Design review of a minibinder against endoribonuclease YbeY

The target was endoribonuclease YbeY from Alphaproteobacteria.

Target sequence: MPDNPVILSVDLRIEDDGWSVALDDCEAIIETALEAAAQKTGESGLVEVLLTNDAEMQTLNAQWRGKDKPTDVLSFPAEGASMPGMQTFLGDLALGLDVAKADSDKLGRDFRLHVMHLLVHGFLHLLGYDHMSDDEANTMEGLEAQILAPLGLPDPYGDAA

Starting binder: SDEDNYRAHRKSKAIKRALKFIEENAKSGKLNKDLAKSFKKTFSERAKAVAEAIKKLEDPKLKKDYEDSLKETIEKAKKLLN

The two are predicted to dock like this:
Amino acid sequence: MPDNPVILSVDLRIEDDGWSVALDDCEAIIETALEAAAQKTGESGLVEVLLTNDAEMQTLNAQWRGKDKPTDVLSFPAEGASMPGMQTFLGDLALGLDVAKADSDKLGRDFRLHVMHLLVHGFLHLLGYDHMSDDEANTMEGLEAQILAPLGLPDPYGDAA
Amino acid sequence: SDEDNYRAHRKSKAIKRALKFIEENAKSGKLNKDLAKSFKKTFSERAKAVAEAIKKLEDPKLKKDYEDSLKETIEKAKKLLN
């Protein structure tokens, strides 16, 4: 039993009105997914979330990752310590609407559940998880499945849970 | 390099977030003498780290832009913490 409660704060910015059309309760969906991830990992802090379009995602991807193409999610881990009494800043997540929708359609997955998966995935990247090797992928994917199962997506990768 | 640019960007963003937190404490009346002393120490350490990251930048215009932004951020913080 933890001595300190896990407290997660989300600072949401929506830069494409299409997100509100696609998801009625964006803020609630985002908070639910990230709070579940924070509880499971035991990590408290502040995450900034940007809901945006393919053009902005392509710009961010090119500028900071050297890849001139849109993508579904980008994670930008925070740099270092907070001020005394300041909530720890975990980093930024950016999600692109059109790639995320196209991917959910390909998977035959409810868009809400797909967005929750992207958020959990991005959050784990903020904490330093990766999936470059088979062992890293198995660990990260297993944790994602554990977080997402109570949220209605028990098998995000088809064979885990 | 691209890595140097990324690091300067992230550190510059972090120090501005620290300034915003100092401003919030000042505005709400929570910035007492002991807290101001603690903030001053931590902020100075972070500002030095930002300055070091900026020094690695090769583009003179980009370097000047970050230096000017850092100077403004430091000046605002000093005003609030003194």

All structures and outcomes here were computed predictions, not laboratory measurements.

Introduced into the starting binder, R10E, S38L and F39Y were a large setback for predicted binding. On the binder's first helix, R10 had formed a salt bridge with target D92 and hydrogen bonds to the backbone of F76 and P77. On its second, S38 and F39 had faced target P84. Glutamate may have been repelled by target E79 and D92, but the design had no reliable placement and no change could be singled out.

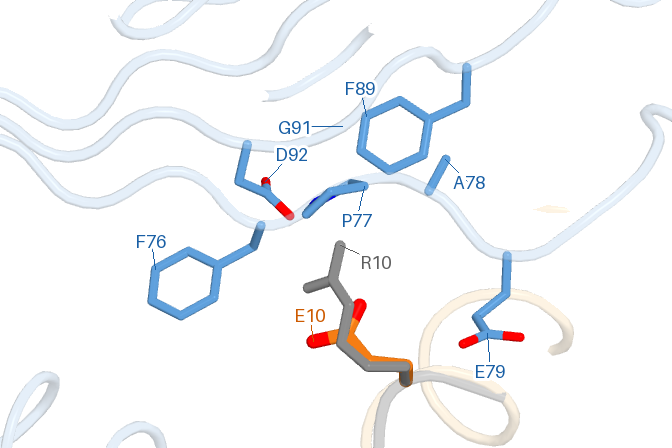
R10E overlaid on the earlier pose near target F76, P77, E79 and D92, with the old side chain gray, the new one orange and target residues blue. Throughout, dashed lines are the polar contacts of just the one model drawn; the text counts only contacts that most of the models share.

With R17L and F43E made, the binder was predicted to bind far worse than the incumbent. Binder R17 had paired with target E48, while F43 had grazed target M83. The new pose was uncertain, but losing a salt bridge and putting a charge beside methionine were both plausible costs.

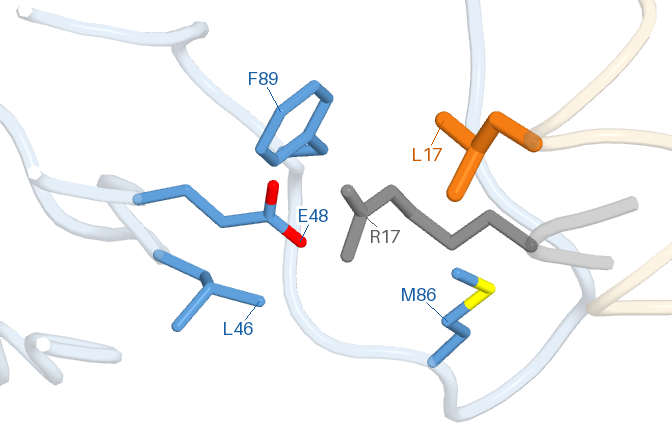
R17L overlaid on the earlier pose near target L46, E48, M86 and F89.

Evaluated alone, F39Q gave weaker predicted binding. The binder's phenylalanine had rested against M83 and P84 in a target loop. Polar, flexible glutamine probably covered these nonpolar residues poorly, although its contacts could not be established.

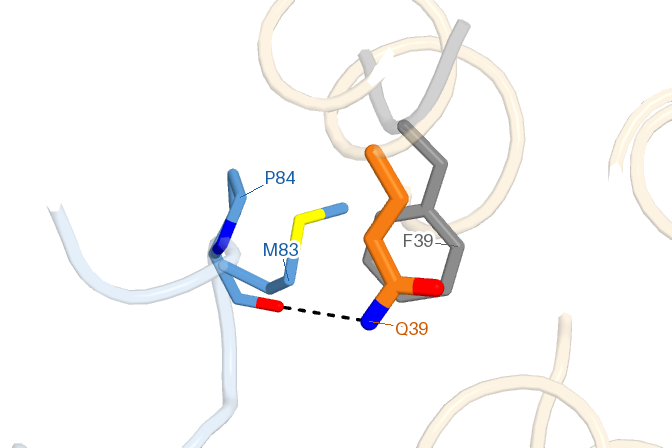
F39Q beside target M83 and P84.

Introducing R17Y was neutral for predicted binding. Tyrosine replaced the salt bridge to target E48 with hydrogen bonds to D11 and E48, and lay against L46 and F89. Elsewhere, binder N5 and Y6 gained hydrogen bonds to the target backbone, while R10 and K13 lost their salt bridges to target D92. Gains and losses apparently cancelled, and the starting binder remained the incumbent.

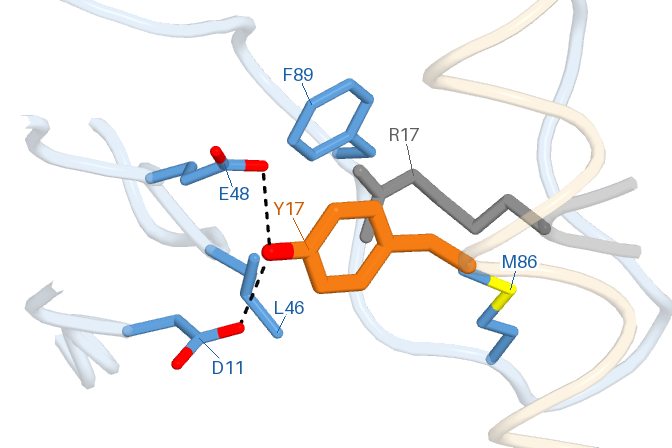
R17Y among target D11, L46, E48, M86 and F89.

With F39Y and T73V made, the binder was expected to bind about equally well. Tyrosine preserved the packing against target M83 and P84 and added a hydrogen bond to the P84 backbone, suggesting room for a hydroxyl if the ring remained. Binder position 73, on the third helix, made no lasting target contact before or after. Neither change was kept.

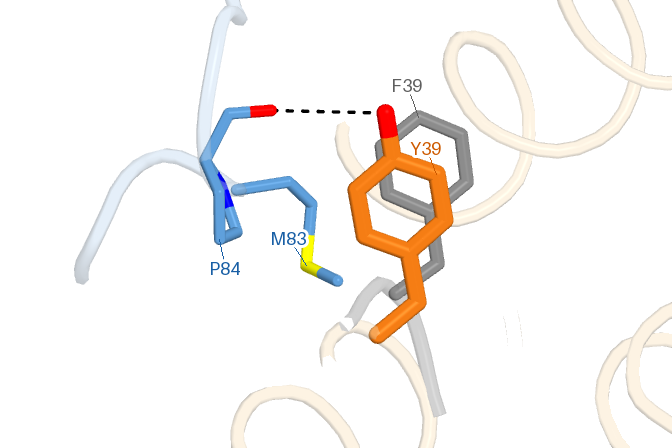
F39Y beside target M83 and P84.

Evaluated together, Y6F, F39L and F43V gave much weaker predicted binding. Binder Y6, which had lain against target W64 and F76, lost its hydroxyl, and two rings near target M83 became smaller aliphatic groups. Thinner packing around that methionine was a possible cause, but there was no dependable pose and the effects could not be separated.

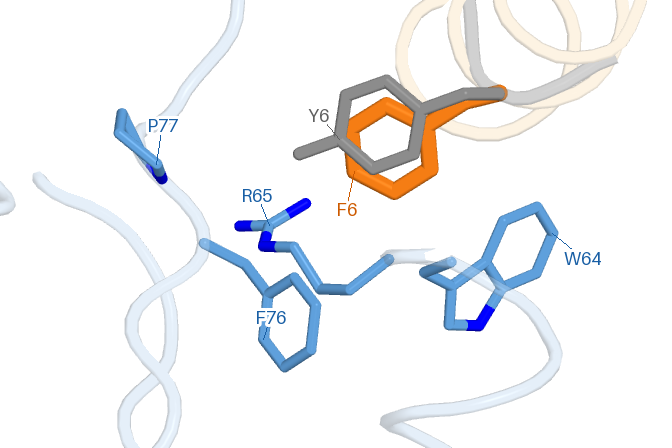
Y6F overlaid on the earlier pose near target W64, R65, F76 and P77.

Introduced together, S38L and A49E improved predicted binding. Leucine packed against target P84, which serine had only brushed, while binder position 49 had no steady target contact in either form. Binder Y6 gained a hydrogen bond to the backbone of target P77, and binder K11 lost its salt bridge to target E79. Better nonpolar coverage of the proline was a reasonable explanation, though neither change was tested alone. Both entered the new incumbent.

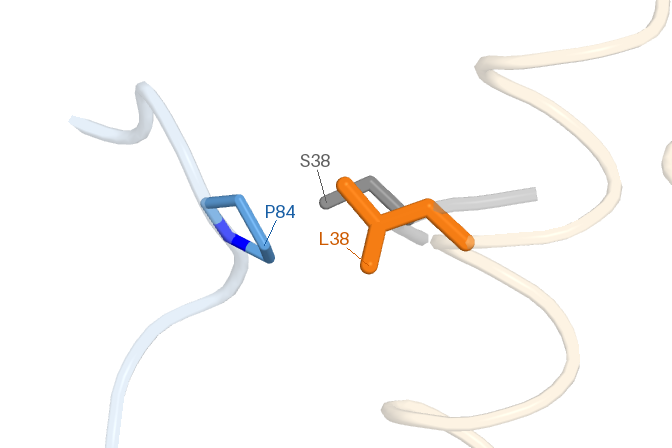
S38L beside target P84.

With A14S, F39Y and E58K made, the binder was predicted to bind about as well as that incumbent. Binder position 14 still only skimmed the target around G80, and loop position 58 stayed out of steady contact. Y39 again hydrogen-bonded to the backbone of target P84, but binder Y6 lost its bond to target P77, and binder I22 left target M83. None of the changes was retained.

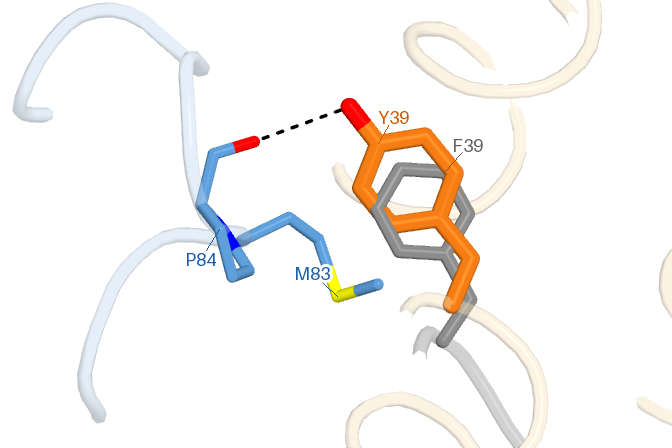
F39Y with target M83 and P84.

Evaluated alone, R17L weakened predicted binding. Leucine kept contact with target F89 and reached L46, but gave up the salt bridge to E48. Binder K13 also came close to the like-charged target R13. Since hydrogen-bonding tyrosine had been tolerated, the site seemed to prefer a long side chain with a polar tip to a purely hydrophobic one.

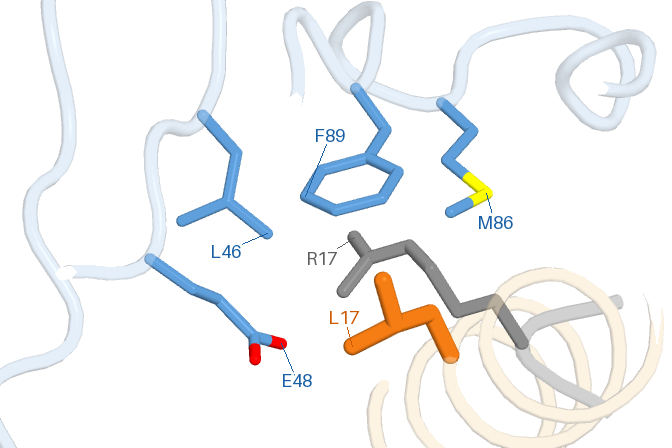
R17L among target L46, E48, M86 and F89.

Introducing K11G, T42I and F43Y was a large setback for modelled binding. Binder K11 had leaned on target E79, binder T42 on target M83 and P84, and binder F43 on target M83. Glycine could have loosened the first helix, and the bulkier replacements could have crowded the target loop, but the complex was too uncertain to tell.

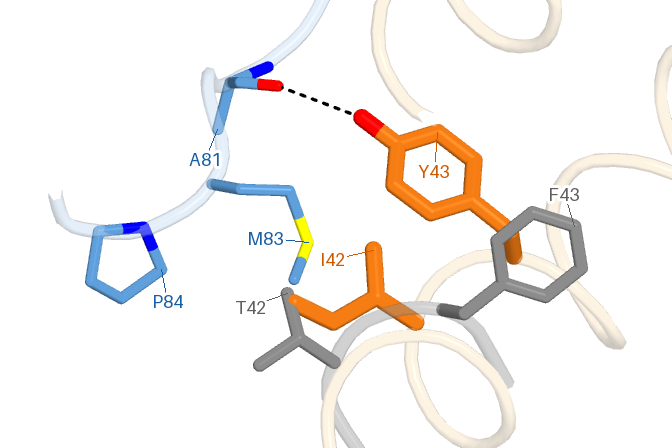
T42I and F43Y near target A81, M83 and P84.

With K11A and A18D made, the binder was expected to bind worse. Alanine shortened the side chain that had met target E79, while aspartate put a charge where binder A18 had nestled against target M83. Burying a carboxylate is generally costly, although no trustworthy pose showed whether that happened here.

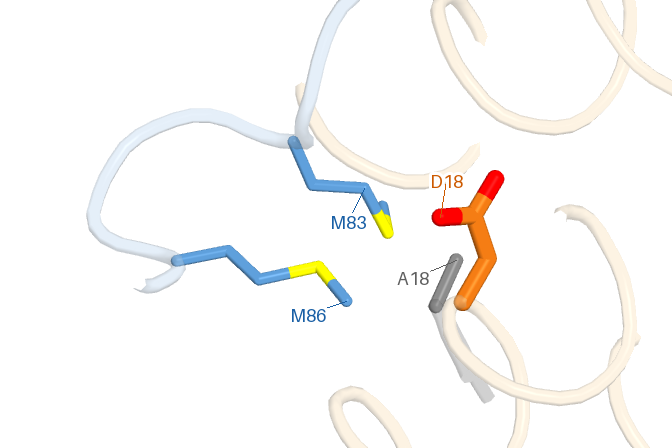
A18D near target M83 and M86.

Evaluated as a set, R17E, F39M and R46H gave far weaker predicted binding. The changes put an acid opposite target E48, removed the ring against target M83 and P84, and shortened the side chain on target A81. Charge repulsion and poorer packing may both have contributed, but the new contacts were unresolved.

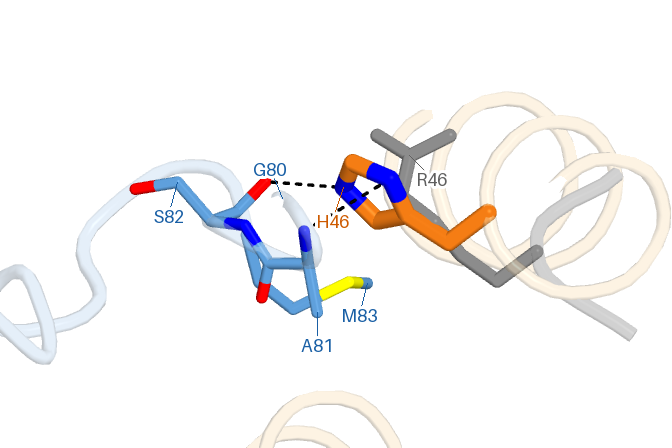
R46H near target G80, A81, S82 and M83.

Introduced into the incumbent, F39P and F43E were a severe setback for predicted binding. Both binder phenylalanines had contacted target M83, and the altered design could not be placed with confidence. Proline may have distorted the second helix, while glutamate was probably a poor neighbor for methionine.

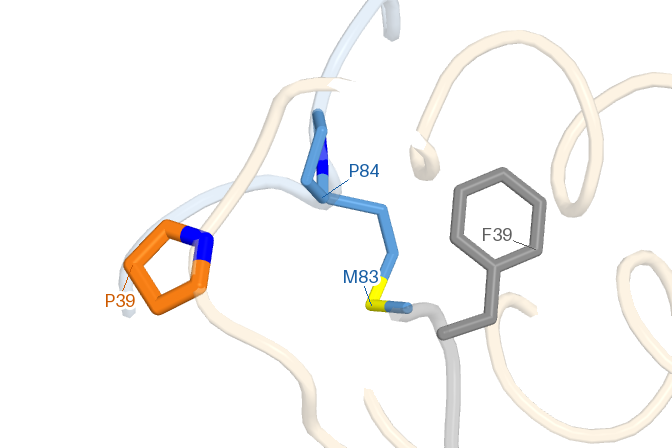
F39P overlaid on the earlier pose near target M83 and P84.

With H9V, R10Y and I22Y made, the binder was predicted to bind much worse. Binder H9 had contacted target W64, R10 had reached the target's F76, P77, E79 and D92, and I22 had touched target M83. Valine may have been too short or either tyrosine too bulky, but no settled pose distinguished these possibilities.

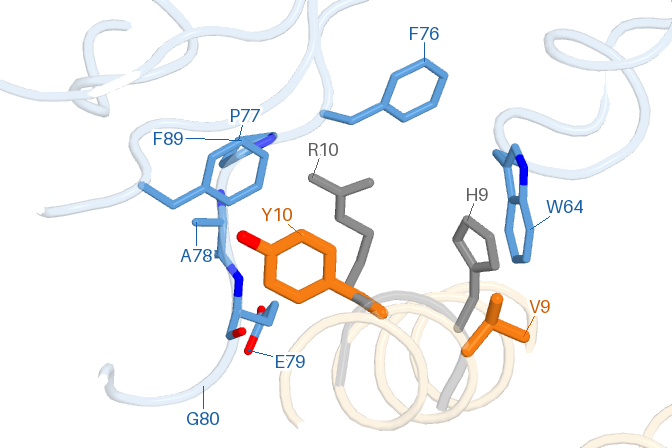
R10Y and H9V overlaid on the earlier pose near target W64, F76, P77 and E79.

Evaluated alone, R10Q gave far stronger predicted binding and became the incumbent. Glutamine kept the packing against target E79 but lost arginine's backbone hydrogen bonds, its packing on F76 and its salt bridge to D92. Binder K13 also lost its pairing with target E48. These contacts did not explain the gain, which showed that a well-connected residue could still be worth replacing.

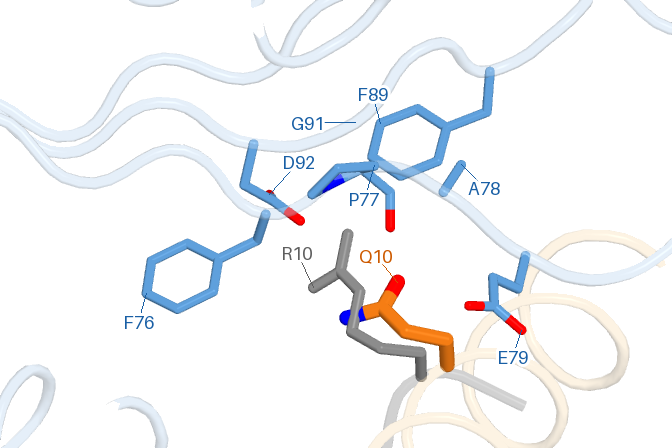
R10Q near target F76, P77, E79 and D92.

Introducing R7E, F39Y and R46I improved predicted binding. Binder position 7 lost its salt bridge to target E79 and now scarcely reached it, while binder Y6 gained packing there. Y39 maintained contact with target M83 and P84. Binder I46 stayed against target A81 and exchanged arginine's hydrogen bond to the S82 backbone for packing on that residue. A compact nonpolar side chain may have suited this loop, and F39Y had earlier appeared in neutral designs, but no single change could be credited. All three were carried forward.

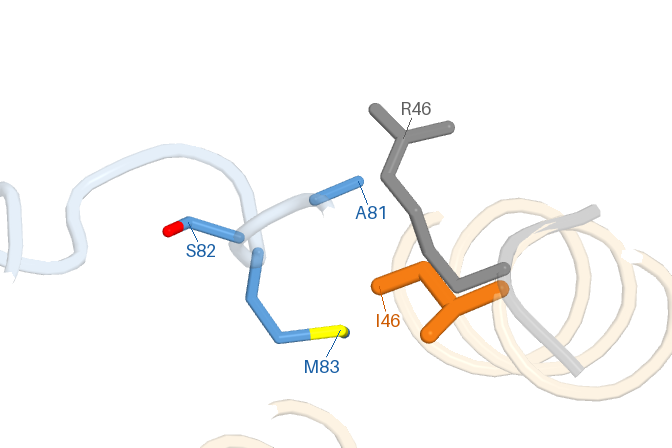
R46I beside target A81, S82 and M83.

The best design overall combined R7E, R10Q, S38L, F39Y, R46I and A49E. It had a confidently modelled interface and was predicted to bind far better than the start.

Final binder: SDEDNYEAHQKSKAIKRALKFIEENAKSGKLNKDLAKLYKKTFSEIAKEVAEAIKKLEDPKLKKDYEDSLKETIEKAKKLLN

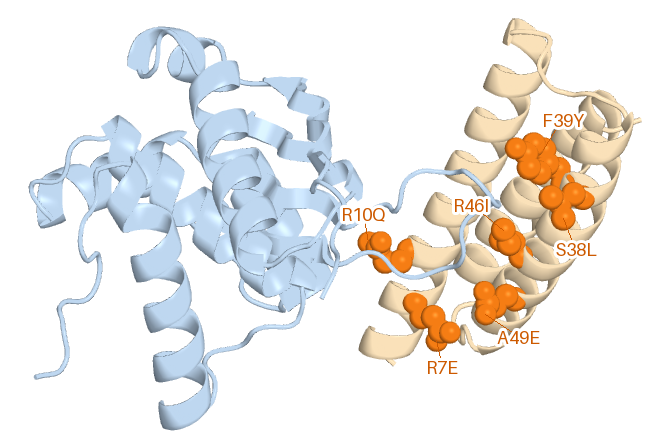
The whole final complex, with the target pale blue, the binder pale orange and side chains that differ from the start shown as orange spheres.

The predictions favored a largely nonpolar surface around the target loop from A81 to M86. Binder A18, F21, I22, Y39, T42 and F43 surrounded target M83, with binder L38 on target P84 and binder I46 on target A81 and S82. Position 39 did best with an aromatic ring, whereas the support for L38 and I46 came only from combined changes. On the first helix, binder Y6 and H9 covered target W64, and binder K13 paired with target D92. Glutamine was clearly preferred to arginine at binder position 10, beside target E79. Position 17, against target F89, accepted arginine or tyrosine, though its salt bridge was absent from the final model.

The clearest things to avoid, by prediction, were glutamine at binder position 39 and leucine at 17. Acids at 10, 17, 18 or 43, tyrosine at 10, glycine or proline within the contacting helices, and smaller residues at 39 or 43 or bulkier ones at 22, 42 or 43 also warranted caution, although each fared poorly only in the company of other changes.